# Fitting a minibinder to the loops of flavodoxin

The surface this binder covers on flavodoxin, a small electron-transfer protein, is built largely from loops. One stretch is rich in hydroxyl and backbone amide groups. Beside it lies a patch of tryptophan, phenylalanine and methionine, bordered by acidic side chains.

Target sequence: MLEGDAKVAKILIAYASMSGNTESIADLIKVSLDAFDHEVVLQEMEGMDAEELLAYDGIILGSYTWGDGELPFEAEDFHDDLENIDLAGKKVAVFGSGDTAYELFCEAVTIFEERLVERGAELVQEGLKIELAPEDEEDVEKCSNFAIAFAEKF

Starting minibinder, 88 residues: MTRQERLLERLERAIIHKAARMKRRGEDVGAYVEALARAFEEEDVEELGELLGLGEMSREEEDELLAELMRMPERMRRIIEALREIAR

Modelled complex:
């Protein structure tokens, strides 16, 4: 019986967004996670101390990608700071917004997934990649399913 | 502050950050800066979009943002001067 185990995870959603499209994905993920008993915190990456990740059981990172396939400035310092963080025991997943007009679509998702695994985290599911904002029922369902899958890892 | 002004401010930071990143990696910052300056002088919105590579917004919103920047030549000259300092 799961109710008696007190398995309530503390989950962080940390994102980088310029135009609001990545923020929209983060918002949908949070709404879906809020249907579970977990503690869910939504926060921007910019200005965040990467050591804050250590307080969470689950970590979901989200970033958009510049057209050259690089991390945006909002995410770069955060990504660099992860180099010194030990994430063993953490369950993680990554999402991103991108534009299919660019060859390196949503490359920030791969960049963060690789860094998180390098730091010892358990990458528990495939990254979520959305073109621009989640605009139709299919995109909204993808965001919801991503969040539900993550919540069920606890 | 308006949404457009927030986006313009972030665009300025992105341009400066991109040049600084190129310099740290030993890439040709000077060539990038001069290509930006040329595209602005020629009012080549398409080339500006390719050089900046904003990625997160719709093409319509990107074009609108770049068109607004074109109406601010002093702001753009100041940005180009800052980038030339980075390239030095």
């Amino acid at each position: 019986m799961l109710e008696g185990d007190a398995k309530v995870a503390k989950i962080l959603i940390a994102y980088a967004s310029m135009s609001g499209n990545t923020e929209s994905i983060a918002d949908l993920i949070k709404v879906s996670l809020d249907a579970f008993d977990h503690e869910v915190v939504l926060q921007e990456m910019e200005g965040m101390d990467a050591e804050e990740l250590l307080a969470y059981d689950g970590i979901i990172l989200g970033s958009y990608t510049w057209g050259d396939g690089e991390l945006p400035f909002e995410a770069e310092d955060f990504h660099d700071d992860l180099e010194n963080i030990d994430l063993a025991g953490k369950k993680v997943a990554v999402f991103g917004s991108g534009d299919t007009a660019y060859e390196l679509f949503c490359e920030a998702v791969t960049i963060f997934e690789e860094r998180l695994v390098e730091r010892g985290a358990e990458l528990v599911q495939e990254g979520l990649k959305i073109e621009l904002a989640p605009e139709d029922e299919e995109d909204v369902e993808k965001c919801s399913n991503f969040a539900i899958a993550f919540a069920e890892k606890f | 502050m308006t949404r457009q002004e927030r986006l313009l401010e972030r665009l300025e930071r992105a341009i400066i950050h991109k040049a600084a990143r190129m310099k740290r990696r030993g890439e040709d910052v000077g060539a990038y800066v001069e290509a930006l300056a040329r595209a602005f002088e020629e009012e080549d919105v398409e080339e500006l979009g390719e050089l900046l590579g904003l990625g997160e917004m719709s093409r319509e919103e990107e074009d609108e943002l770049l068109a607004e920047l074109m109406r601010m030549p002093e702001r753009m000259r100041r940005i180009i001067e800052a980038l030339r300092e980075i390239a030095r």

The binder's first helix lies across target Met18, Trp66 and Phe73 and reaches Glu70 and Glu76, while a binder loop meets the target's Ser17–Thr22 stretch. All structures and binding outcomes here are computed, not measured. Each variant mutates the reference, the best binder so far, and is compared with it.

## 1. L7V, R21A, R24L and E56R

With L7V, R21A, R24L and E56R together, the design ranks far lower, and no reliable binding pose emerges. In the reference, binder Leu7 rests on target Ser19, the arginines pair with target glutamates, and binder Glu56 hydrogen-bonds into the Ser17–Thr22 stretch. Any of these losses could contribute.

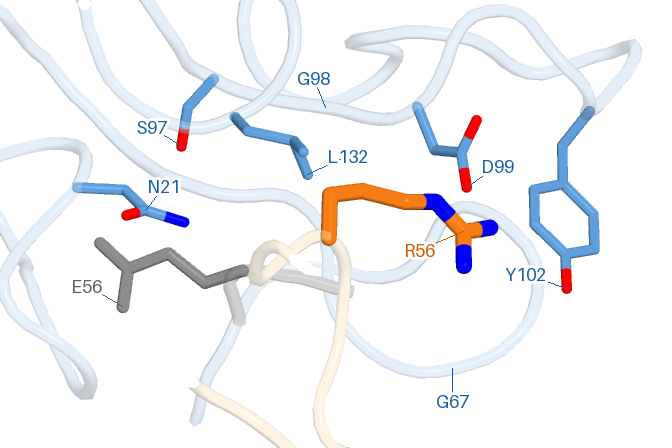
E56R near target Asn21, Ser97 and Asp99, with the old side chain gray, the new one orange and target residues blue. In every panel, a dashed line is a polar contact in that particular model; a bond that most other predictions lack is treated as absent in the text.

## 2. E43G

E43G leaves predicted binding essentially unchanged. This binder loop position makes no lasting target contact as either glutamate or glycine, which probably explains the tolerance. The starting design remains the reference.

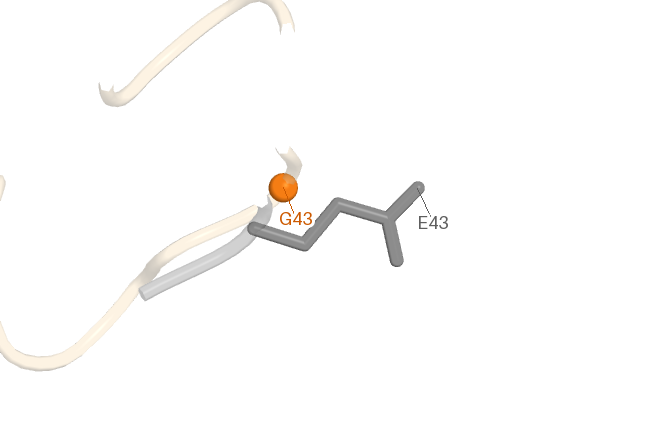
E43G, with no target residue close enough to draw.

## 3. E56Y

E56Y is expected to hurt badly. The binder's glutamate hydrogen-bonds to the hydroxyls of target Ser17, Ser19 and Thr22 and to the surrounding backbone, an arrangement well suited to an anion. Tyrosine is neutral and probably too bulky for this site, and the binder can no longer be placed with confidence.

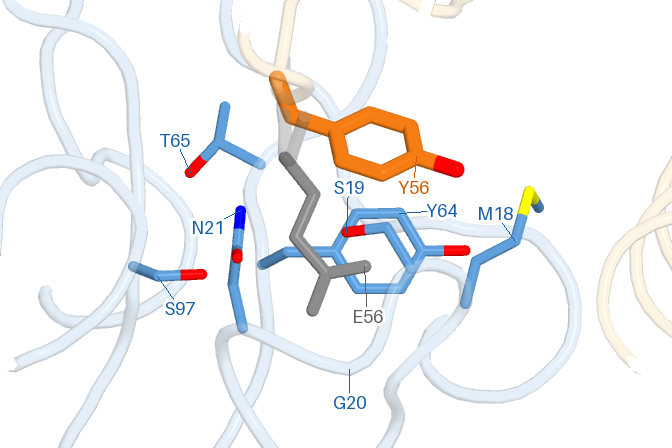
E56Y beside target Ser19, Asn21 and Tyr64.

## 4. S58G

S58G ranks higher and becomes the reference. The binder's loop serine only grazes target Leu132, and glycine similarly brushes Asp99 and Leu132, so contacts explain little. Glycine's backbone freedom may help the loop settle.

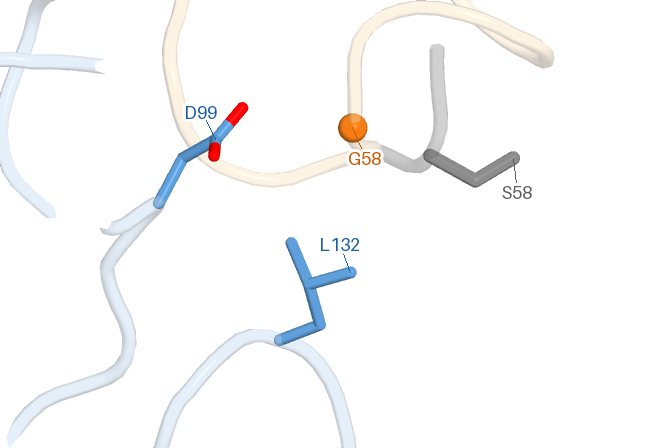
S58G near target Asp99 and Leu132.

## 5. H17L

With H17L, predicted binding is sharply reduced. Binder His17, in the first helix, lies against target Trp66 and Phe73 and hydrogen-bonds to Glu76, whereas the leucine variant has no dependable pose. Branched, nonpolar leucine may fit poorly where a flat ring sat.

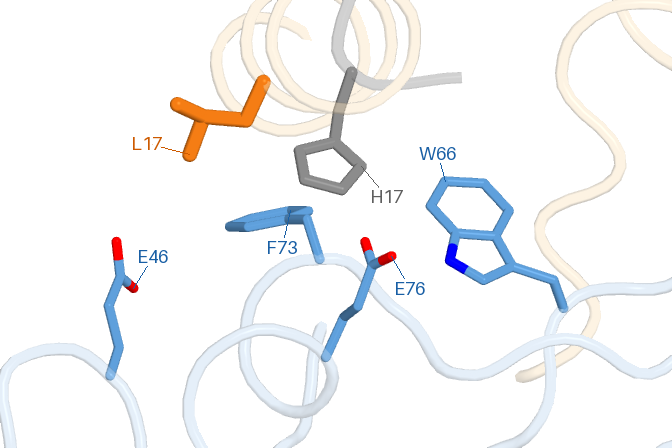
H17L among target Trp66, Phe73 and Glu76.

## 6. R59F

The modelled interface deteriorates severely with R59F. Binder Arg59, in the fourth helix, only skims target Asp99 and Tyr102, and phenylalanine finds no steady partner. Elsewhere, binder Lys18 loses its salt bridge to target Asp68, and binder Arg21 comes off target Trp66, suggesting an indirect effect on how the binder sits.

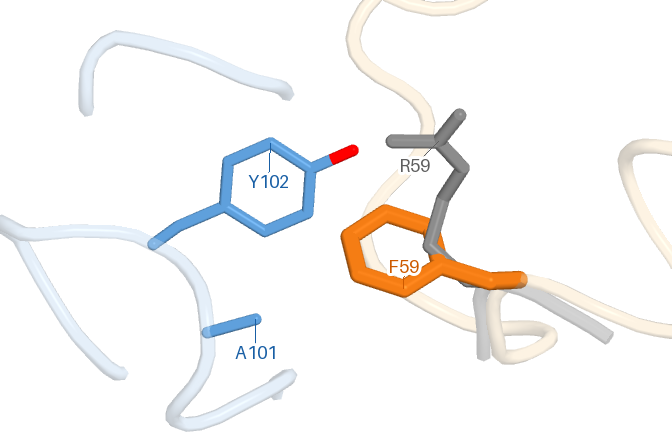
R59F near target Ala101 and Tyr102.

## 7. R21Y

R21Y ranks far lower. From the first helix, binder Arg21 leans on target Trp66, pairs with Glu70 and Glu76, and hydrogen-bonds to the Leu71 backbone. Tyrosine lacks the charge and flexibility for that combination, which may be why no convincing pose is found.

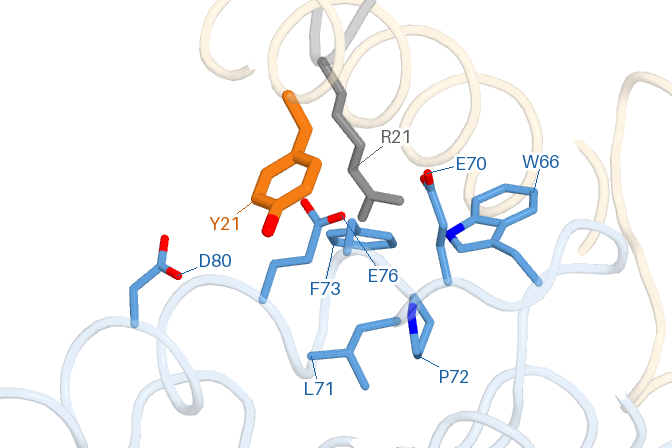
R21Y beside target Trp66, Glu70, Leu71 and Glu76.

## 8. A37L

A37L is expected to help, and it joins S58G in the reference. Neither residue at this second-helix position steadily contacts the target, and binder Arg21 even loses its salt bridge to target Glu70. The contacts do not explain the gain, though better packing within the binder is possible.

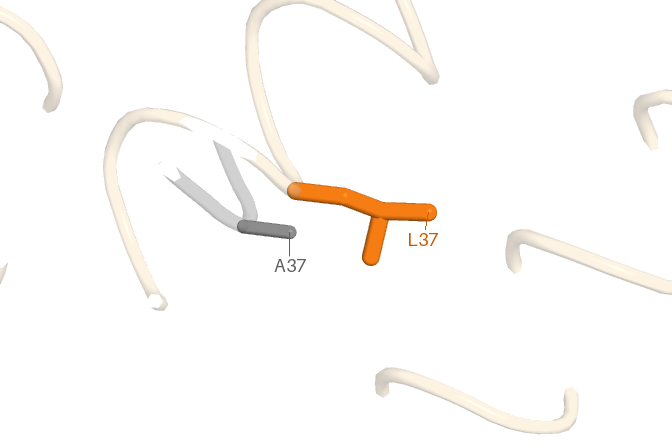
A37L, with no target residue within drawing distance.

## 9. G53K

G53K reduces predicted binding. Lysine keeps the binder loop's backbone hydrogen bond to target Gly67 and adds packing against Gly67 and Tyr102. The added contact does not pay off, perhaps because the loop prefers a shape that glycine adopts more easily.

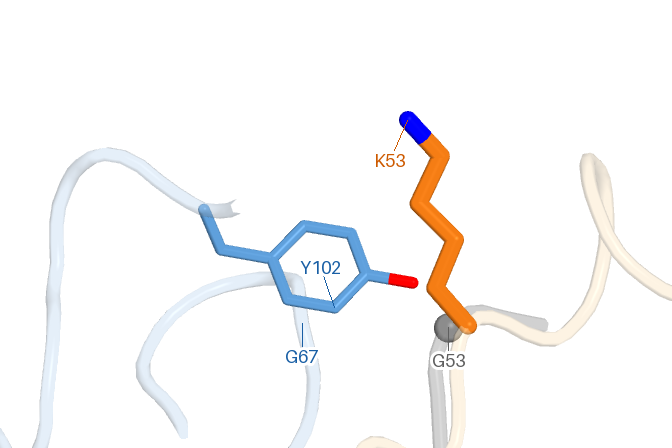
G53K next to target Gly67 and Tyr102.

## 10. R21K

R21K is expected to hurt greatly. Lysine keeps the hydrogen bond to target Leu71, but switches its salt bridge from Glu76 to Glu70 and no longer rests on Trp66. Binder Leu11 also leaves target Met18. Positive charge alone seems insufficient, and arginine's reach and flat tip may be what suit this spot.

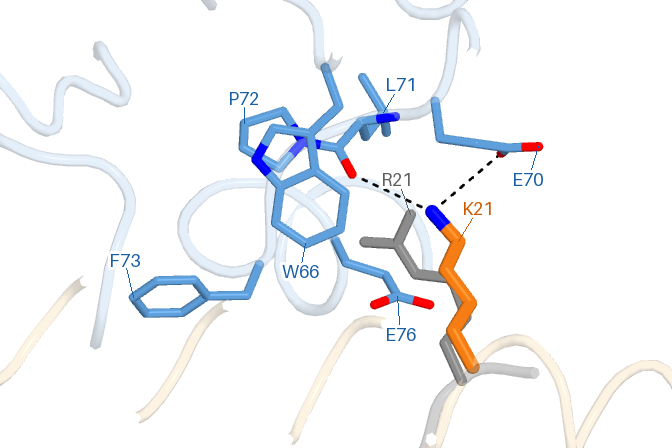
R21K among target Trp66, Glu70, Leu71 and Glu76.

## 11. A14E

With A14E, the design ranks much lower. Binder Ala14, in the first helix, sits against target Trp66 and Phe73. Glutamate adds hydrogen bonds to both and touches Met18 and Pro72, but brings its charge close to target Glu74. Repulsion and crowding are plausible causes, as binder Arg10 loses its hydrogen bond to target Met18 and binder Arg21 leaves Trp66.

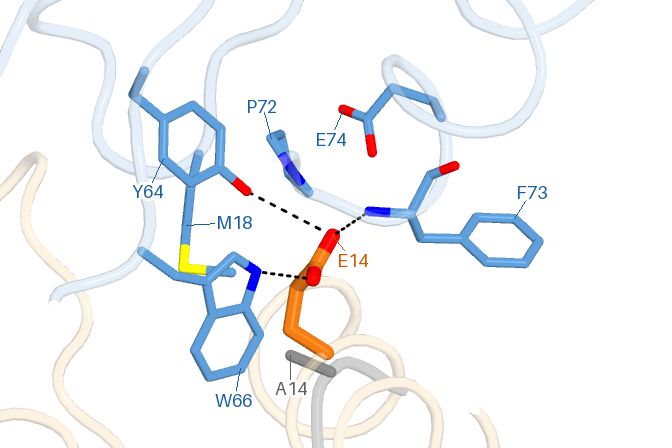
A14E near target Trp66, Phe73 and Glu74.

## 12. L11D, R24M, E56Y and R59K

Combining L11D, R24M, E56Y and R59K greatly reduces predicted binding and leaves the pose uncertain. The mutations put a charge where leucine met target Met18, remove a partner of target Glu76, and replace the glutamate held by the Ser17–Thr22 stretch. E56Y was damaging alone and may suffice here, but the others' shares are unknown.

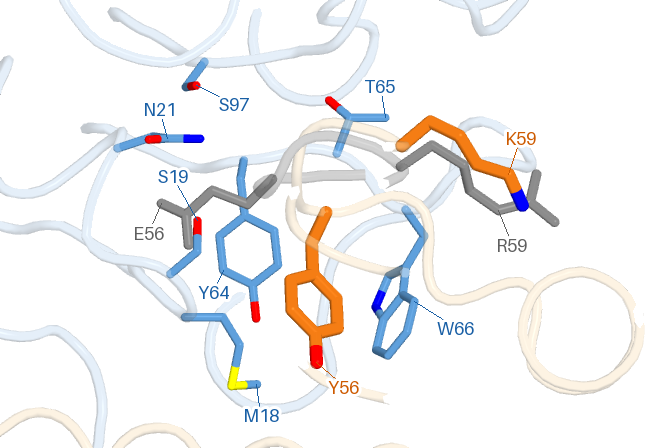
E56Y and R59K, with target Ser19, Asn21, Tyr64 and Trp66.

## 13. A14V

The modelled interface deteriorates markedly with A14V. Valine still contacts target Trp66 and Phe73, and binder Arg10 and Arg21 gain salt bridges. However, Arg10 loses its hydrogen bond to the target's Met18 backbone, and binder Leu54 comes off Trp66. Since neutral valine and charged glutamate both fare poorly, limited space is the likelier shared cause.

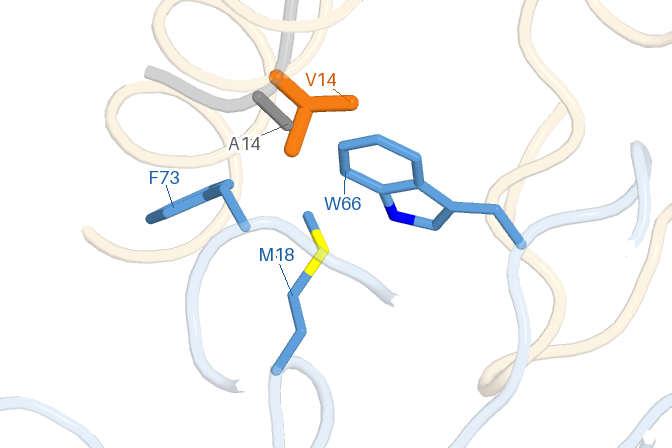
A14V against target Met18, Trp66 and Phe73.

## 14. E56V

E56V ranks lower. Valine touches target Met18, Ser19 and Tyr64, and its backbone hydrogen-bonds to Ser19 and Asn21, but glutamate's side-chain hydrogen bonds are gone. The penalty is milder than with tyrosine, suggesting that a small residue still fits while leaving the site's donors unsatisfied.

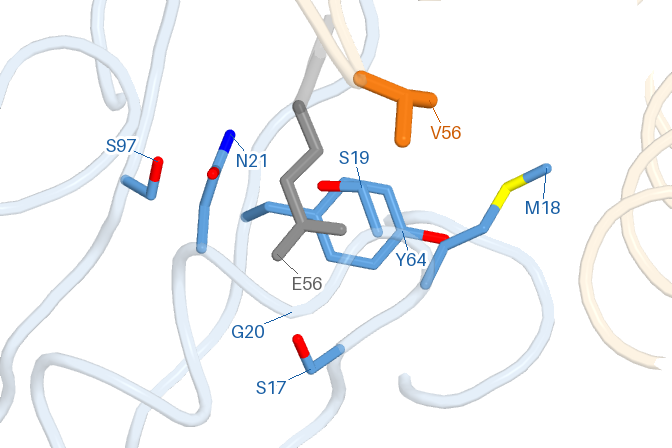
E56V beside target Met18, Ser19, Asn21 and Tyr64.

## 15. R3Y, R10S, H17F and D63E

Together, R3Y, R10S, H17F and D63E improve predicted binding, and all enter the reference. Binder Tyr3 keeps the hydrogen bond to target Ser19's backbone and adds packing there. Binder Ser10 still touches target Met18 but lacks arginine's hydrogen bonds. Binder Phe17 gives up histidine's hydrogen bond to target Glu76 and lies against Trp66, Phe73 and Glu76, while binder position 63 still makes no steady contact. The aromatic packing may outweigh the lost bonds, but no single mutation can be credited.

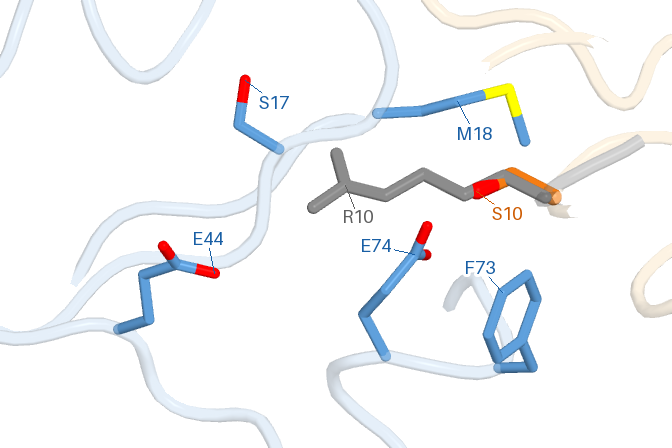
R10S near target Ser17, Met18 and Glu74.

## 16. G53K

On the updated reference, G53K is again expected to hurt. Lysine retains the backbone bond to target Gly67 and adds contact with Gly67 and Tyr102. Meanwhile, binder Leu54 and Glu56 lose hydrogen bonds to target Trp66 and Gly20, respectively, consistent with a distorted binder loop.

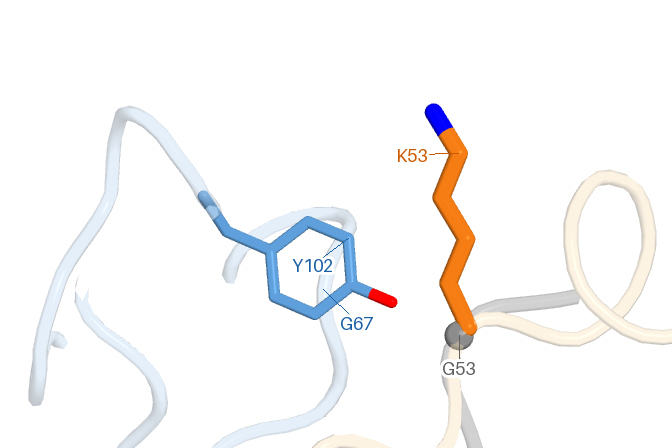
G53K alongside target Gly67 and Tyr102.

## 17. L11V, F17A, R25M and L54E

The variant carrying L11V, F17A, R25M and L54E ranks lower. Binder position 11 still only grazes target Met18, binder Ala17 reaches just target Phe73, and R25M removes a salt bridge to target Glu70. Binder Glu54 gains contacts with target Thr65, Gly67, Asp99 and Tyr102, but binder Gly53 loses its bond to Gly67. The losses apparently dominate, though their causes cannot be separated.

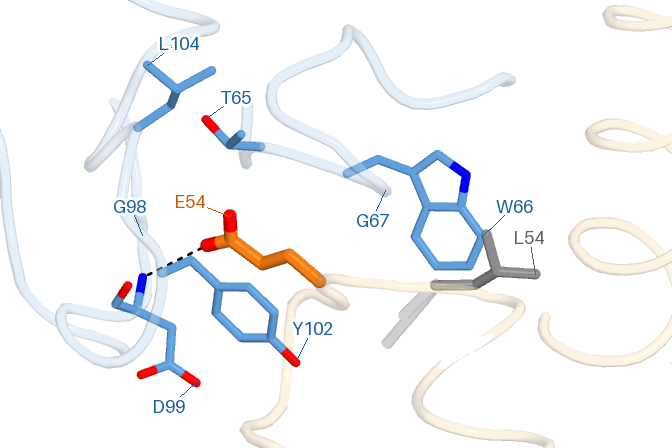
L54E near target Trp66, Gly67, Asp99 and Tyr102, with the old binder laid onto the new pose.

## The resulting design

Variant 15 is the best overall and ranks far higher than the start. It carries R3Y, R10S, H17F, A37L, S58G and D63E.

Final sequence: MTYQERLLESLERAIIFKAARMKRRGEDVGAYVEALLRAFEEEDVEELGELLGLGEMGREEEEELLAELMRMPERMRRIIEALREIAR

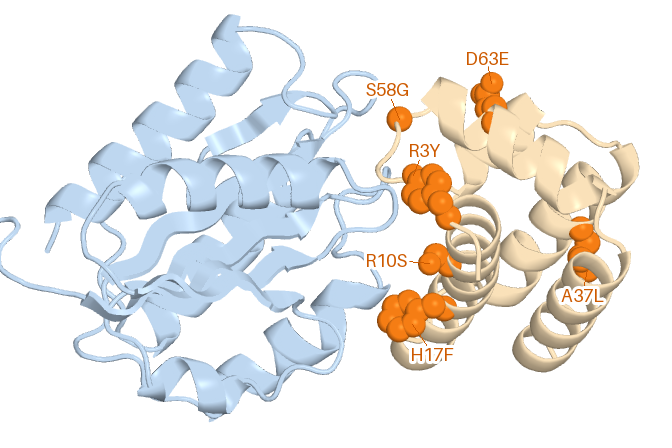
The final complex, with the target pale blue, the binder pale orange and side chains that differ from the start as orange spheres.

## What flavodoxin wants from a binder

The predictions favor glutamate at binder position 56, accepting hydrogen bonds from the target's Ser17–Thr22 stretch. Along the first helix, they favor a small alanine at 14 against target Trp66 and Phe73, and arginine at 21 spanning Trp66 and the acidic border. A flat ring appears to suit position 17, although a variant with alanine there still docks. Binder Arg13, Lys18, Arg24 and Arg25 supply further salt bridges, none tested alone.

The predictions also prefer glycine at binder loop positions 53 and 58, and leucine at 37, away from the interface. They argue against enlarging Ala14, replacing Glu56 (especially with something bulky), placing leucine at 17 or phenylalanine at 59, and exchanging Arg21 even for lysine.